Student: The target is the AlpA family transcriptional regulator from Janthinobacterium sp. 64.

Target sequence: MSTMNEVQKFLRLAAVIEVTGRSRNTILRGAKDGSFPSPVHVSPRAIAWIPAEVAKWQKNASTRVKEEVRCQAMPRGVM

Starting minibinder: SEEEDEQLVREIEEILEEPPETALRVFLKMMPEDISDMIRRGASPRRVRRILSRYMRVGRRILARLAA

The two are predicted to dock like this:
């Protein structure tokens, strides 16, 4: 039972779909336009995602939703 | 494109690397959306059938793992 504290299993597309709940098309489009983390090539024909980047994206998405709701509820006359 | 199809085939096969319950959930999400998107993009029936056939093979293997 080797601990891999510094080695993380890359996430293949199936795992990203499970973790995020997003469709394949949404994930790949987001990776192309920068709204989702870009994959890395684990071989010339295979891609995967770094788990820390997906986790960071999830935290940023949660924060952006909260901020957008607050902005809509509190108009800013001075800005 | 043919490169996109090859990538998709790899990703379909890689579903089997997930635990069976996860594999089924991902399969049920991926297959209908991928097939619908191919049809919407005007993919030929032959290309659609090829991809769908790969999905069916993987789906059978997921079910076999769940039955074990």
């Amino acid at each position: 039972m080797s601990t891999m504290n510094e080695v993380q299993k890359f996430l293949r597309l199936a795992a990203v779909i499970e973790v995020t709940g997003r469709s394949r098309n949404t994930i790949l489009r987001g990776a192309k336009d920068g709204s989702f983390p870009s994959p890395v090539h684990v071989s010339p024909r295979a891609i995967a995602w770094i788990p820390a980047e997906v986790a960071k994206w999830q935290k940023n998405a949660s924060t952006r939703v909260k901020e957008e709701v607050r902005c809509q509820a509190m108009p800013r006359g001075v800005m | 494109s043919e490169e996109e199809d090859e990538q998709l085939v790899r990703e379909i096969e890689e579903i089997l690397e997930e635990p069976p319950e996860t594999a089924l959930r991902v399969f049920l999400k991926m297959m209908p959306e991928d097939i619908s998107d191919m049809i919407r993009r005007g993919a030929s029936p032959r290309r659609v059938r090829r991809i769908l056939s790969r999905y069916m093979r993987v789906g059978r293997r997921i079910l076999a793992r769940l039955a074990a």

Tutor: All structures and effects on binding here are predictions rather than measurements, and they may be mistaken.

Student: What happens when the binder changes leucine 8 to alanine and glutamate 18 to lysine?

Tutor: That is expected to hurt badly. The binder's Leu8, in its first helix, rests against target Arg24, and its loop residue Glu18 against target Ala15. The variant has no reliable placement, so I cannot tell whether the shorter side chain or the reversed charge matters more. The starting design remains the current lead.

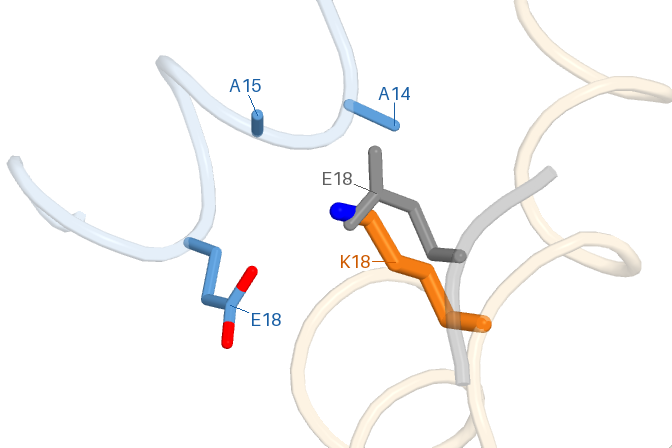
Glutamate 18 to lysine, with the old side chain gray, the new one orange, and target Ala14, Ala15 and Glu18 blue. These views use one predicted model apiece and draw its polar contacts as dashes; the description keeps to bonds found in a majority of the models.

Student: And leucine 8 to histidine with arginine 25 to glutamate?

Tutor: Affinity is expected to drop sharply. His8 still meets target Arg24, but binder position 25, in the second helix, loses its salt bridge to target Glu18. An acid there plausibly repels its former partner. Binder Lys29 also loses a hydrogen bond to the backbone of target Gly21.

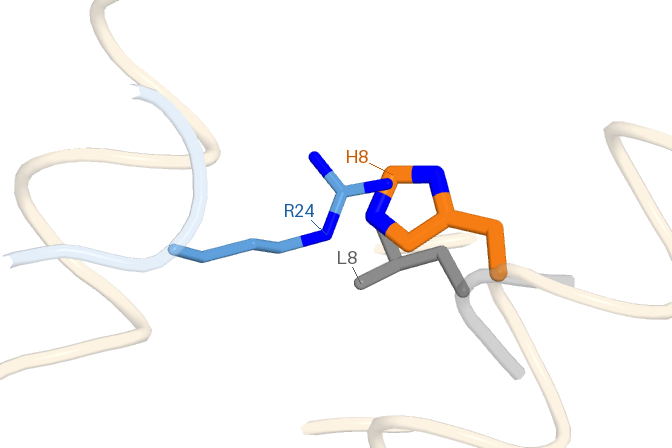
Leucine 8 to histidine, with target Arg24.

Student: What about leucine 8 to lysine and methionine 30 to leucine?

Tutor: This step is expected to reduce affinity greatly. In the current lead, Met30 lies against target Ile17 and Leu8 against target Arg24. Lysine might bring like charges together, but the variant's position is too uncertain to say.

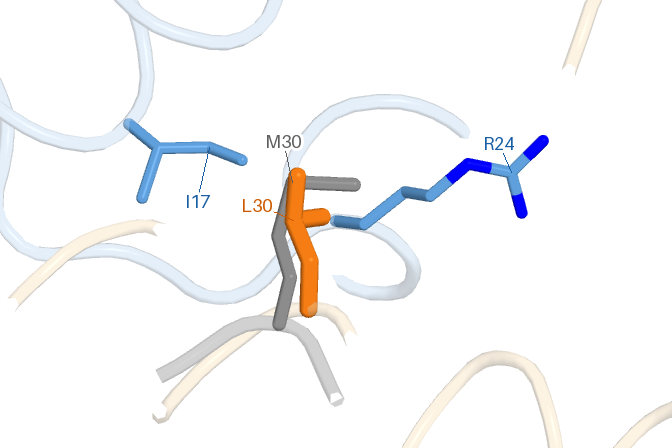
Methionine 30 to leucine, with target Ile17 and Arg24.

Student: Suppose we change glutamate 6 to phenylalanine and leucine 8 to tyrosine?

Tutor: The pair is expected to hurt. Phe6 reaches target Arg45, whereas Glu6 has no consistent partner, and Tyr8 stays against target Arg24. These contacts do not explain the decline.

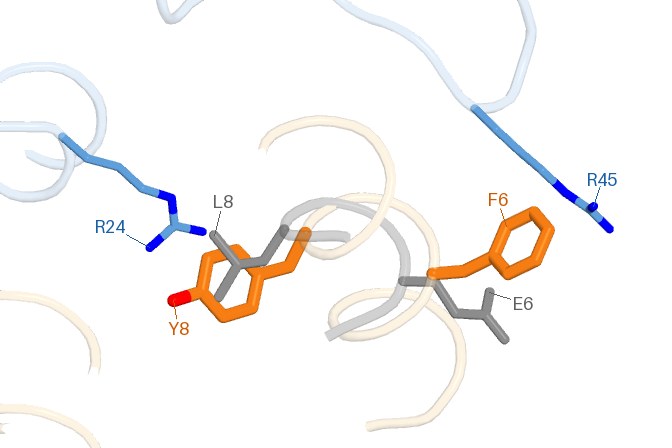
Leucine 8 to tyrosine and glutamate 6 to phenylalanine, with target Arg24 and Arg45.

Student: How do arginine 10 to serine and threonine 22 to lysine fare?

Tutor: They are expected to reduce affinity. Despite their like charges, binder Arg10 lies along target Arg45 and hydrogen bonds to its backbone; the short serine hardly reaches it. Lys22 only grazes target Glu18, where threonine sits snugly. Either loosening could contribute.

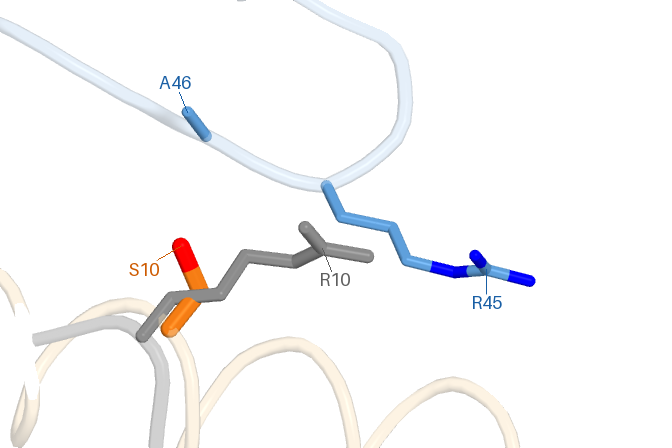
Arginine 10 to serine, with target Arg45 and Ala46.

Student: And arginine 10 to phenylalanine with leucine 24 to phenylalanine?

Tutor: This is expected to help, and both replacements enter the current lead. Phe10 gives up the backbone hydrogen bond but covers target Arg45 and Ala46, while binder Gln7 now bonds to the Arg45 backbone. The ring may offer a broad surface without charge repulsion. Binder position 24 has no lasting target contact before or after, though an indirect contribution is possible.

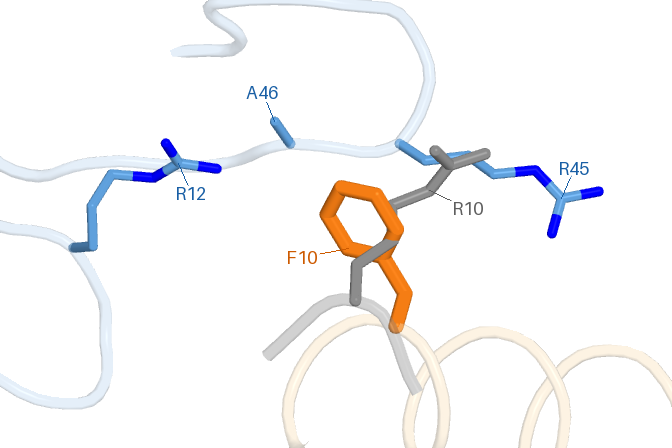
Arginine 10 to phenylalanine, with target Arg12, Arg45 and Ala46.

Student: From there, what of phenylalanine 10 to glutamate and threonine 22 to serine?

Tutor: Together they are expected to hurt. Glu10 only brushes target Arg45, and binder Gln7 loses its hydrogen bond. Ser22 keeps threonine's contact with target Glu18. Losing the ring is the more visible change, but its effect is not isolated.

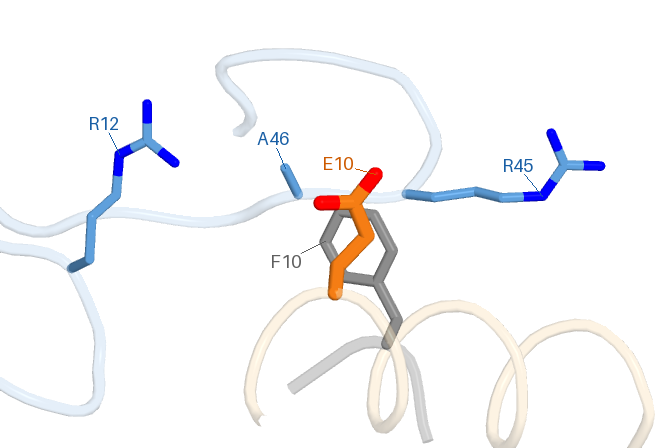
Phenylalanine 10 to glutamate, with target Arg12, Arg45 and Ala46.

Student: What follows from glutamate 11 to glutamine and aspartate 34 to serine?

Tutor: These are expected to enhance affinity, and both join the current lead. Each removes a salt bridge to target Arg24. Gln11 hydrogen bonds to that arginine instead and stays against target Leu13, while Ser34 has no regular partner. Binder Glu33 gains hydrogen bonds to target Ser23 and the Arg24 backbone, although binder Gln7 loses its bond. Better seating of the second helix may outweigh the lost charge pairs.

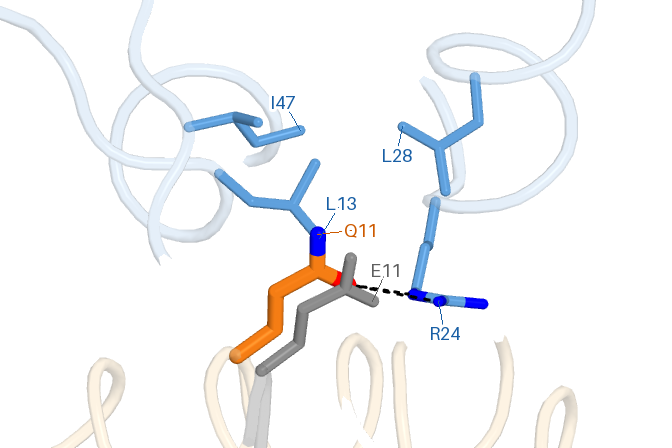
Glutamate 11 to glutamine, with target Leu13, Arg24, Leu28 and Ile47.

Student: What about glutamate 17 to arginine and glutamate 18 to arginine?

Tutor: Expect a large reduction in predicted affinity. Binder Glu17 grazes target Arg12 and binder Glu18 meets target Ala15, but neither arginine finds a stable partner. The binder shifts, losing contacts that include its Arg25 salt bridge. Added positive charge near target Arg12 may be responsible.

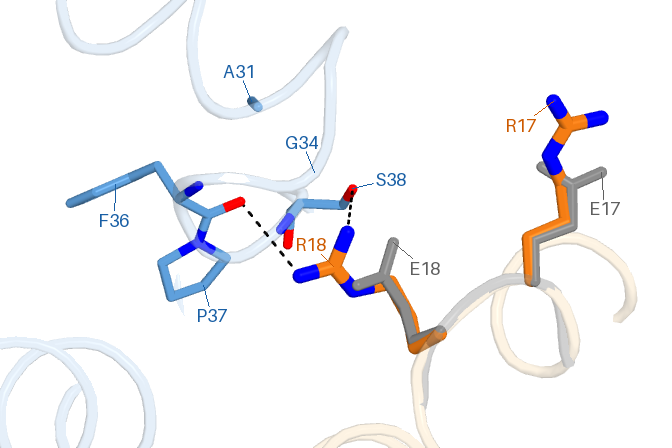
Glutamates 17 and 18 to arginine, with the old binder overlaid on the new pose and target Ala31, Gly34, Phe36, Pro37 and Ser38 drawn.

Student: And leucine 8 to methionine with glutamine 11 to methionine?

Tutor: That step is expected to hurt severely, and no dependable complex emerges. Both original residues touch target Arg24, and methionine cannot reproduce the amide hydrogen bonding of Gln11, which may be part of the cost.

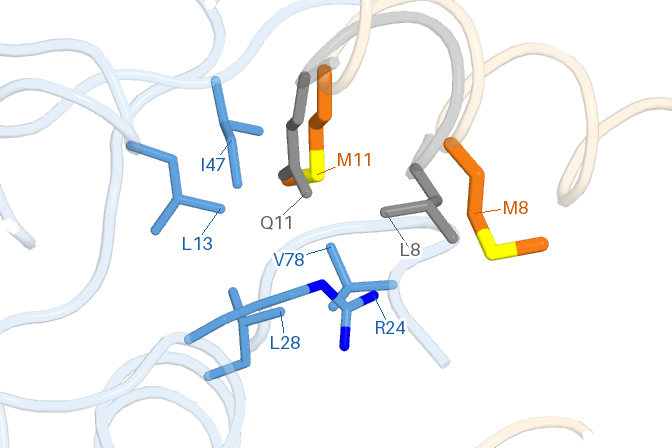
Leucine 8 and glutamine 11 to methionine, with target Leu13, Arg24, Leu28, Ile47 and Val78.

Student: How about glutamate 14 to tryptophan and glutamate 18 to tryptophan?

Tutor: They are expected to reduce affinity substantially. Binder Glu14 forms a salt bridge with target Arg12, which tryptophan cannot do, and a bulky ring may fit poorly beside target Ala15. Without a trustworthy placement, both explanations are tentative.

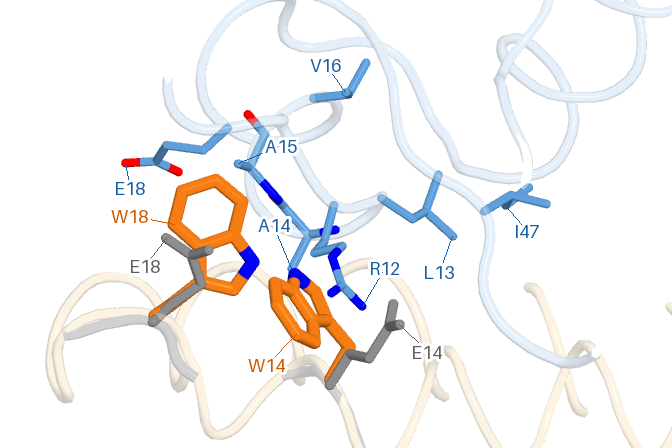
Glutamates 14 and 18 to tryptophan, overlaid on the earlier pose, with target residues including Arg12, Ala14 and Ala15.

Student: What do glutamate 18 to proline and glutamate 33 to aspartate do?

Tutor: They are expected to hurt a great deal. Asp33 keeps hydrogen bonds to target Ser23 and Asn25 but loses the one to the Arg24 backbone. Pro18 loses the contact with target Ala15, and its rigid ring might also reshape the loop.

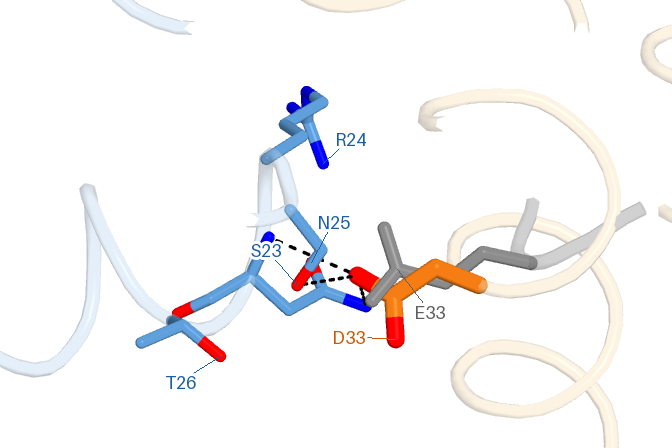
Glutamate 33 to aspartate, with target Ser23, Arg24, Asn25 and Thr26.

Student: And leucine 8 to alanine with glutamine 11 to asparagine?

Tutor: A steep loss of affinity is expected. Both replacements shorten side chains that reach target Arg24, and Gln11 also meets target Leu13. Reach may matter here, though the new contacts cannot be read reliably.

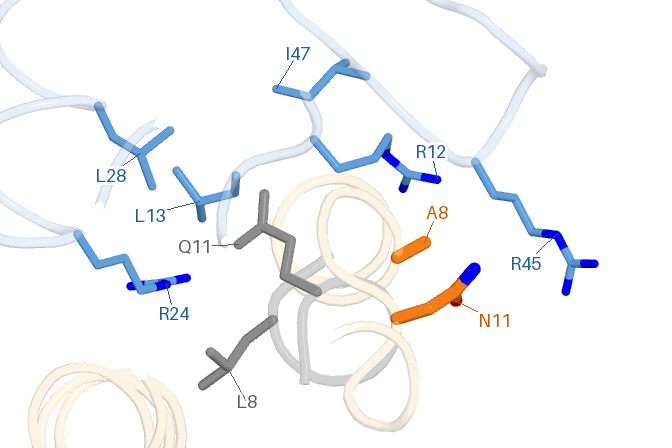
Glutamine 11 to asparagine and leucine 8 to alanine, with target residues including Leu13 and Arg24.

Student: What if phenylalanine 10 to glutamate comes with arginine 25 to lysine?

Tutor: Predicted affinity is about unchanged, so the current lead stays. Lys25 preserves the salt bridge to target Glu18, suggesting that either positive side chain serves. Glu10 leaves target Arg45 but still meets Ala46, so the ring appears dispensable in this setting.

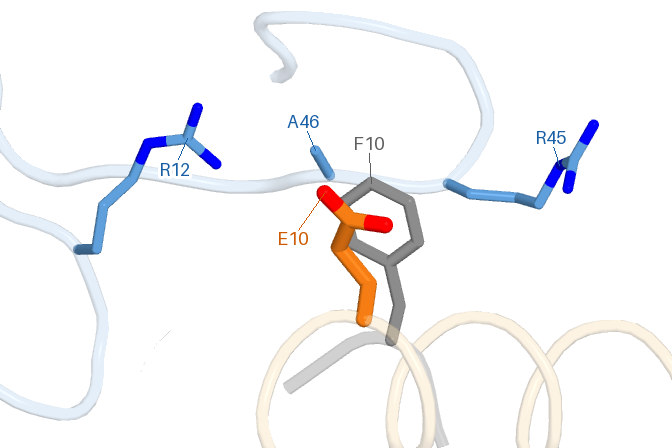
Phenylalanine 10 to glutamate, with target Arg12, Arg45 and Ala46.

Student: How do glutamate 6 to arginine and glutamate 14 to threonine compare with the current lead?

Tutor: They are expected to hurt. Binder position 6 only skims target Arg45 either way. Thr14 still touches target Arg12 but lacks the charge for a salt bridge, a plausible cost. Binder Phe10 also slips off Arg45.

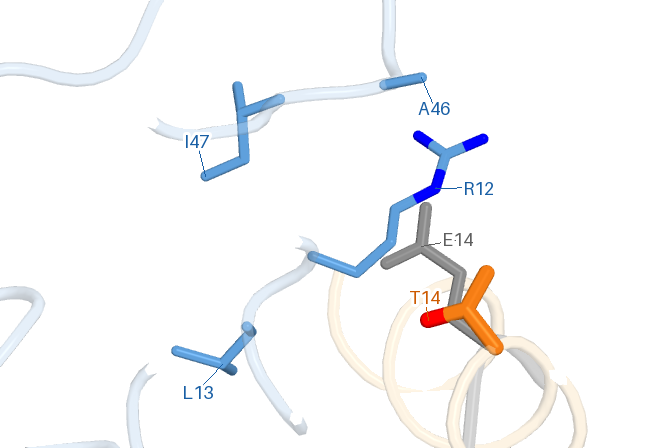
Glutamate 14 to threonine, with target Arg12, Leu13, Ala46 and Ile47.

Student: And glutamate 6 to glutamine with leucine 8 to alanine?

Tutor: This is expected to reduce affinity. Gln6 gains a hydrogen bond to target Arg45, but Ala8 scarcely reaches target Arg24, and binder Glu33 loses a hydrogen bond to target Asn25. The losses may outweigh the gain.

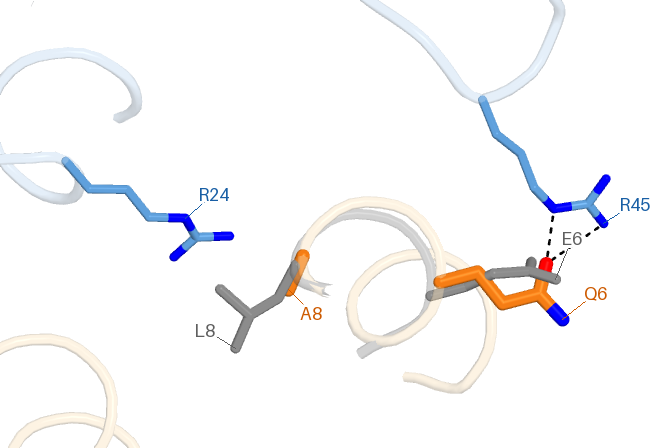
Glutamate 6 to glutamine and leucine 8 to alanine, with target Arg24 and Arg45.

Student: What about phenylalanine 10 to aspartate and glutamate 18 to aspartate?

Tutor: The combination is expected to hurt greatly. Asp10 no longer holds target Arg45 or Ala46, and Asp18 only brushes target Ala14 and Ala15. Since position 18 keeps its charge, length may matter there, though the accompanying replacement clouds that reading.

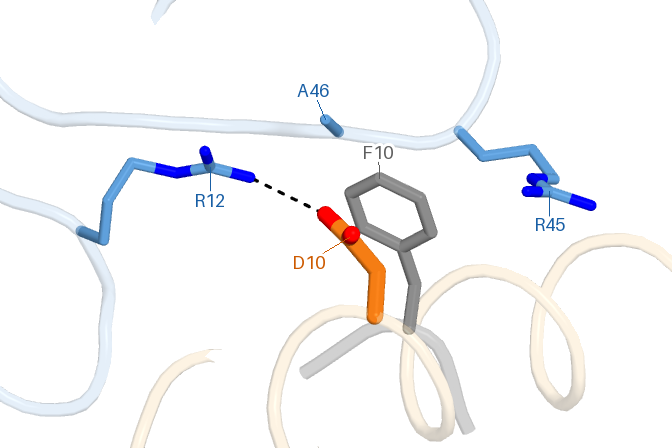
Phenylalanine 10 to aspartate, with target Arg12, Arg45 and Ala46.

Student: And glutamate 6 to aspartate with isoleucine 15 to alanine?

Tutor: Reduced affinity is expected. Asp6 loses a faint contact with target Arg45, while Ala15, like isoleucine, just grazes target Ala14. Such small differences leave the result unexplained.

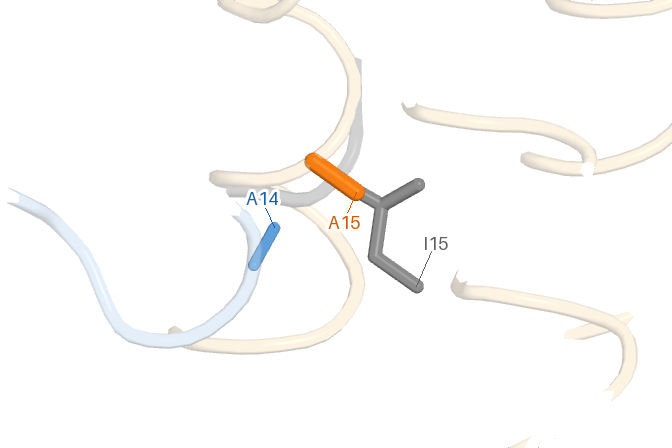
Isoleucine 15 to alanine, with target Ala14.

Student: Which design comes out best overall?

Tutor: The current lead, carrying arginine 10 to phenylalanine, glutamate 11 to glutamine, leucine 24 to phenylalanine and aspartate 34 to serine. Together these are expected to enhance affinity greatly over the start, and the interface is modelled with confidence.

Its sequence: SEEEDEQLVFQIEEILEEPPETAFRVFLKMMPESISDMIRRGASPRRVRRILSRYMRVGRRILARLAA

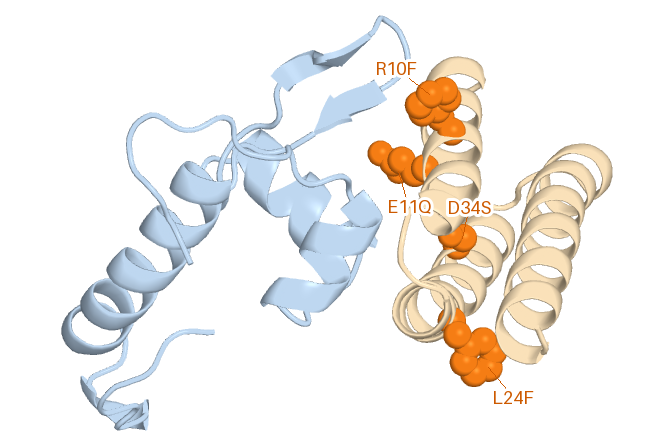
The final complex, with the target pale blue, the binder pale orange, and side chains that differ from the start as orange spheres.

Student: So what does this target want from a binder?

Tutor: On the binder's first helix, the predictions favor leucine at 8 against target Arg24, glutamine at 11 reaching target Leu13 and Arg24, and an acid at 14 paired with target Arg12. Phenylalanine at 10 suits target Arg45 and Ala46, though glutamate is tolerated in one combination. In the loop, they favor glutamate at 18 beside target Ala15.

On the second helix, they favor a positive side chain at 25 facing target Glu18, with binder Thr22 alongside. Binder Val26, Lys29 and Met30 supply nonpolar surface around target Ile17, and binder Glu33 hydrogen bonds to the target from Ser23 to Asn25.

The predictions argue against replacing binder Leu8 or Glu18, breaking the salt bridges at binder positions 14 and 25, or putting a short polar residue at 10. Salt bridges to target Arg24 appear unnecessary. Because every step pairs two replacements, these preferences for single positions remain inferences.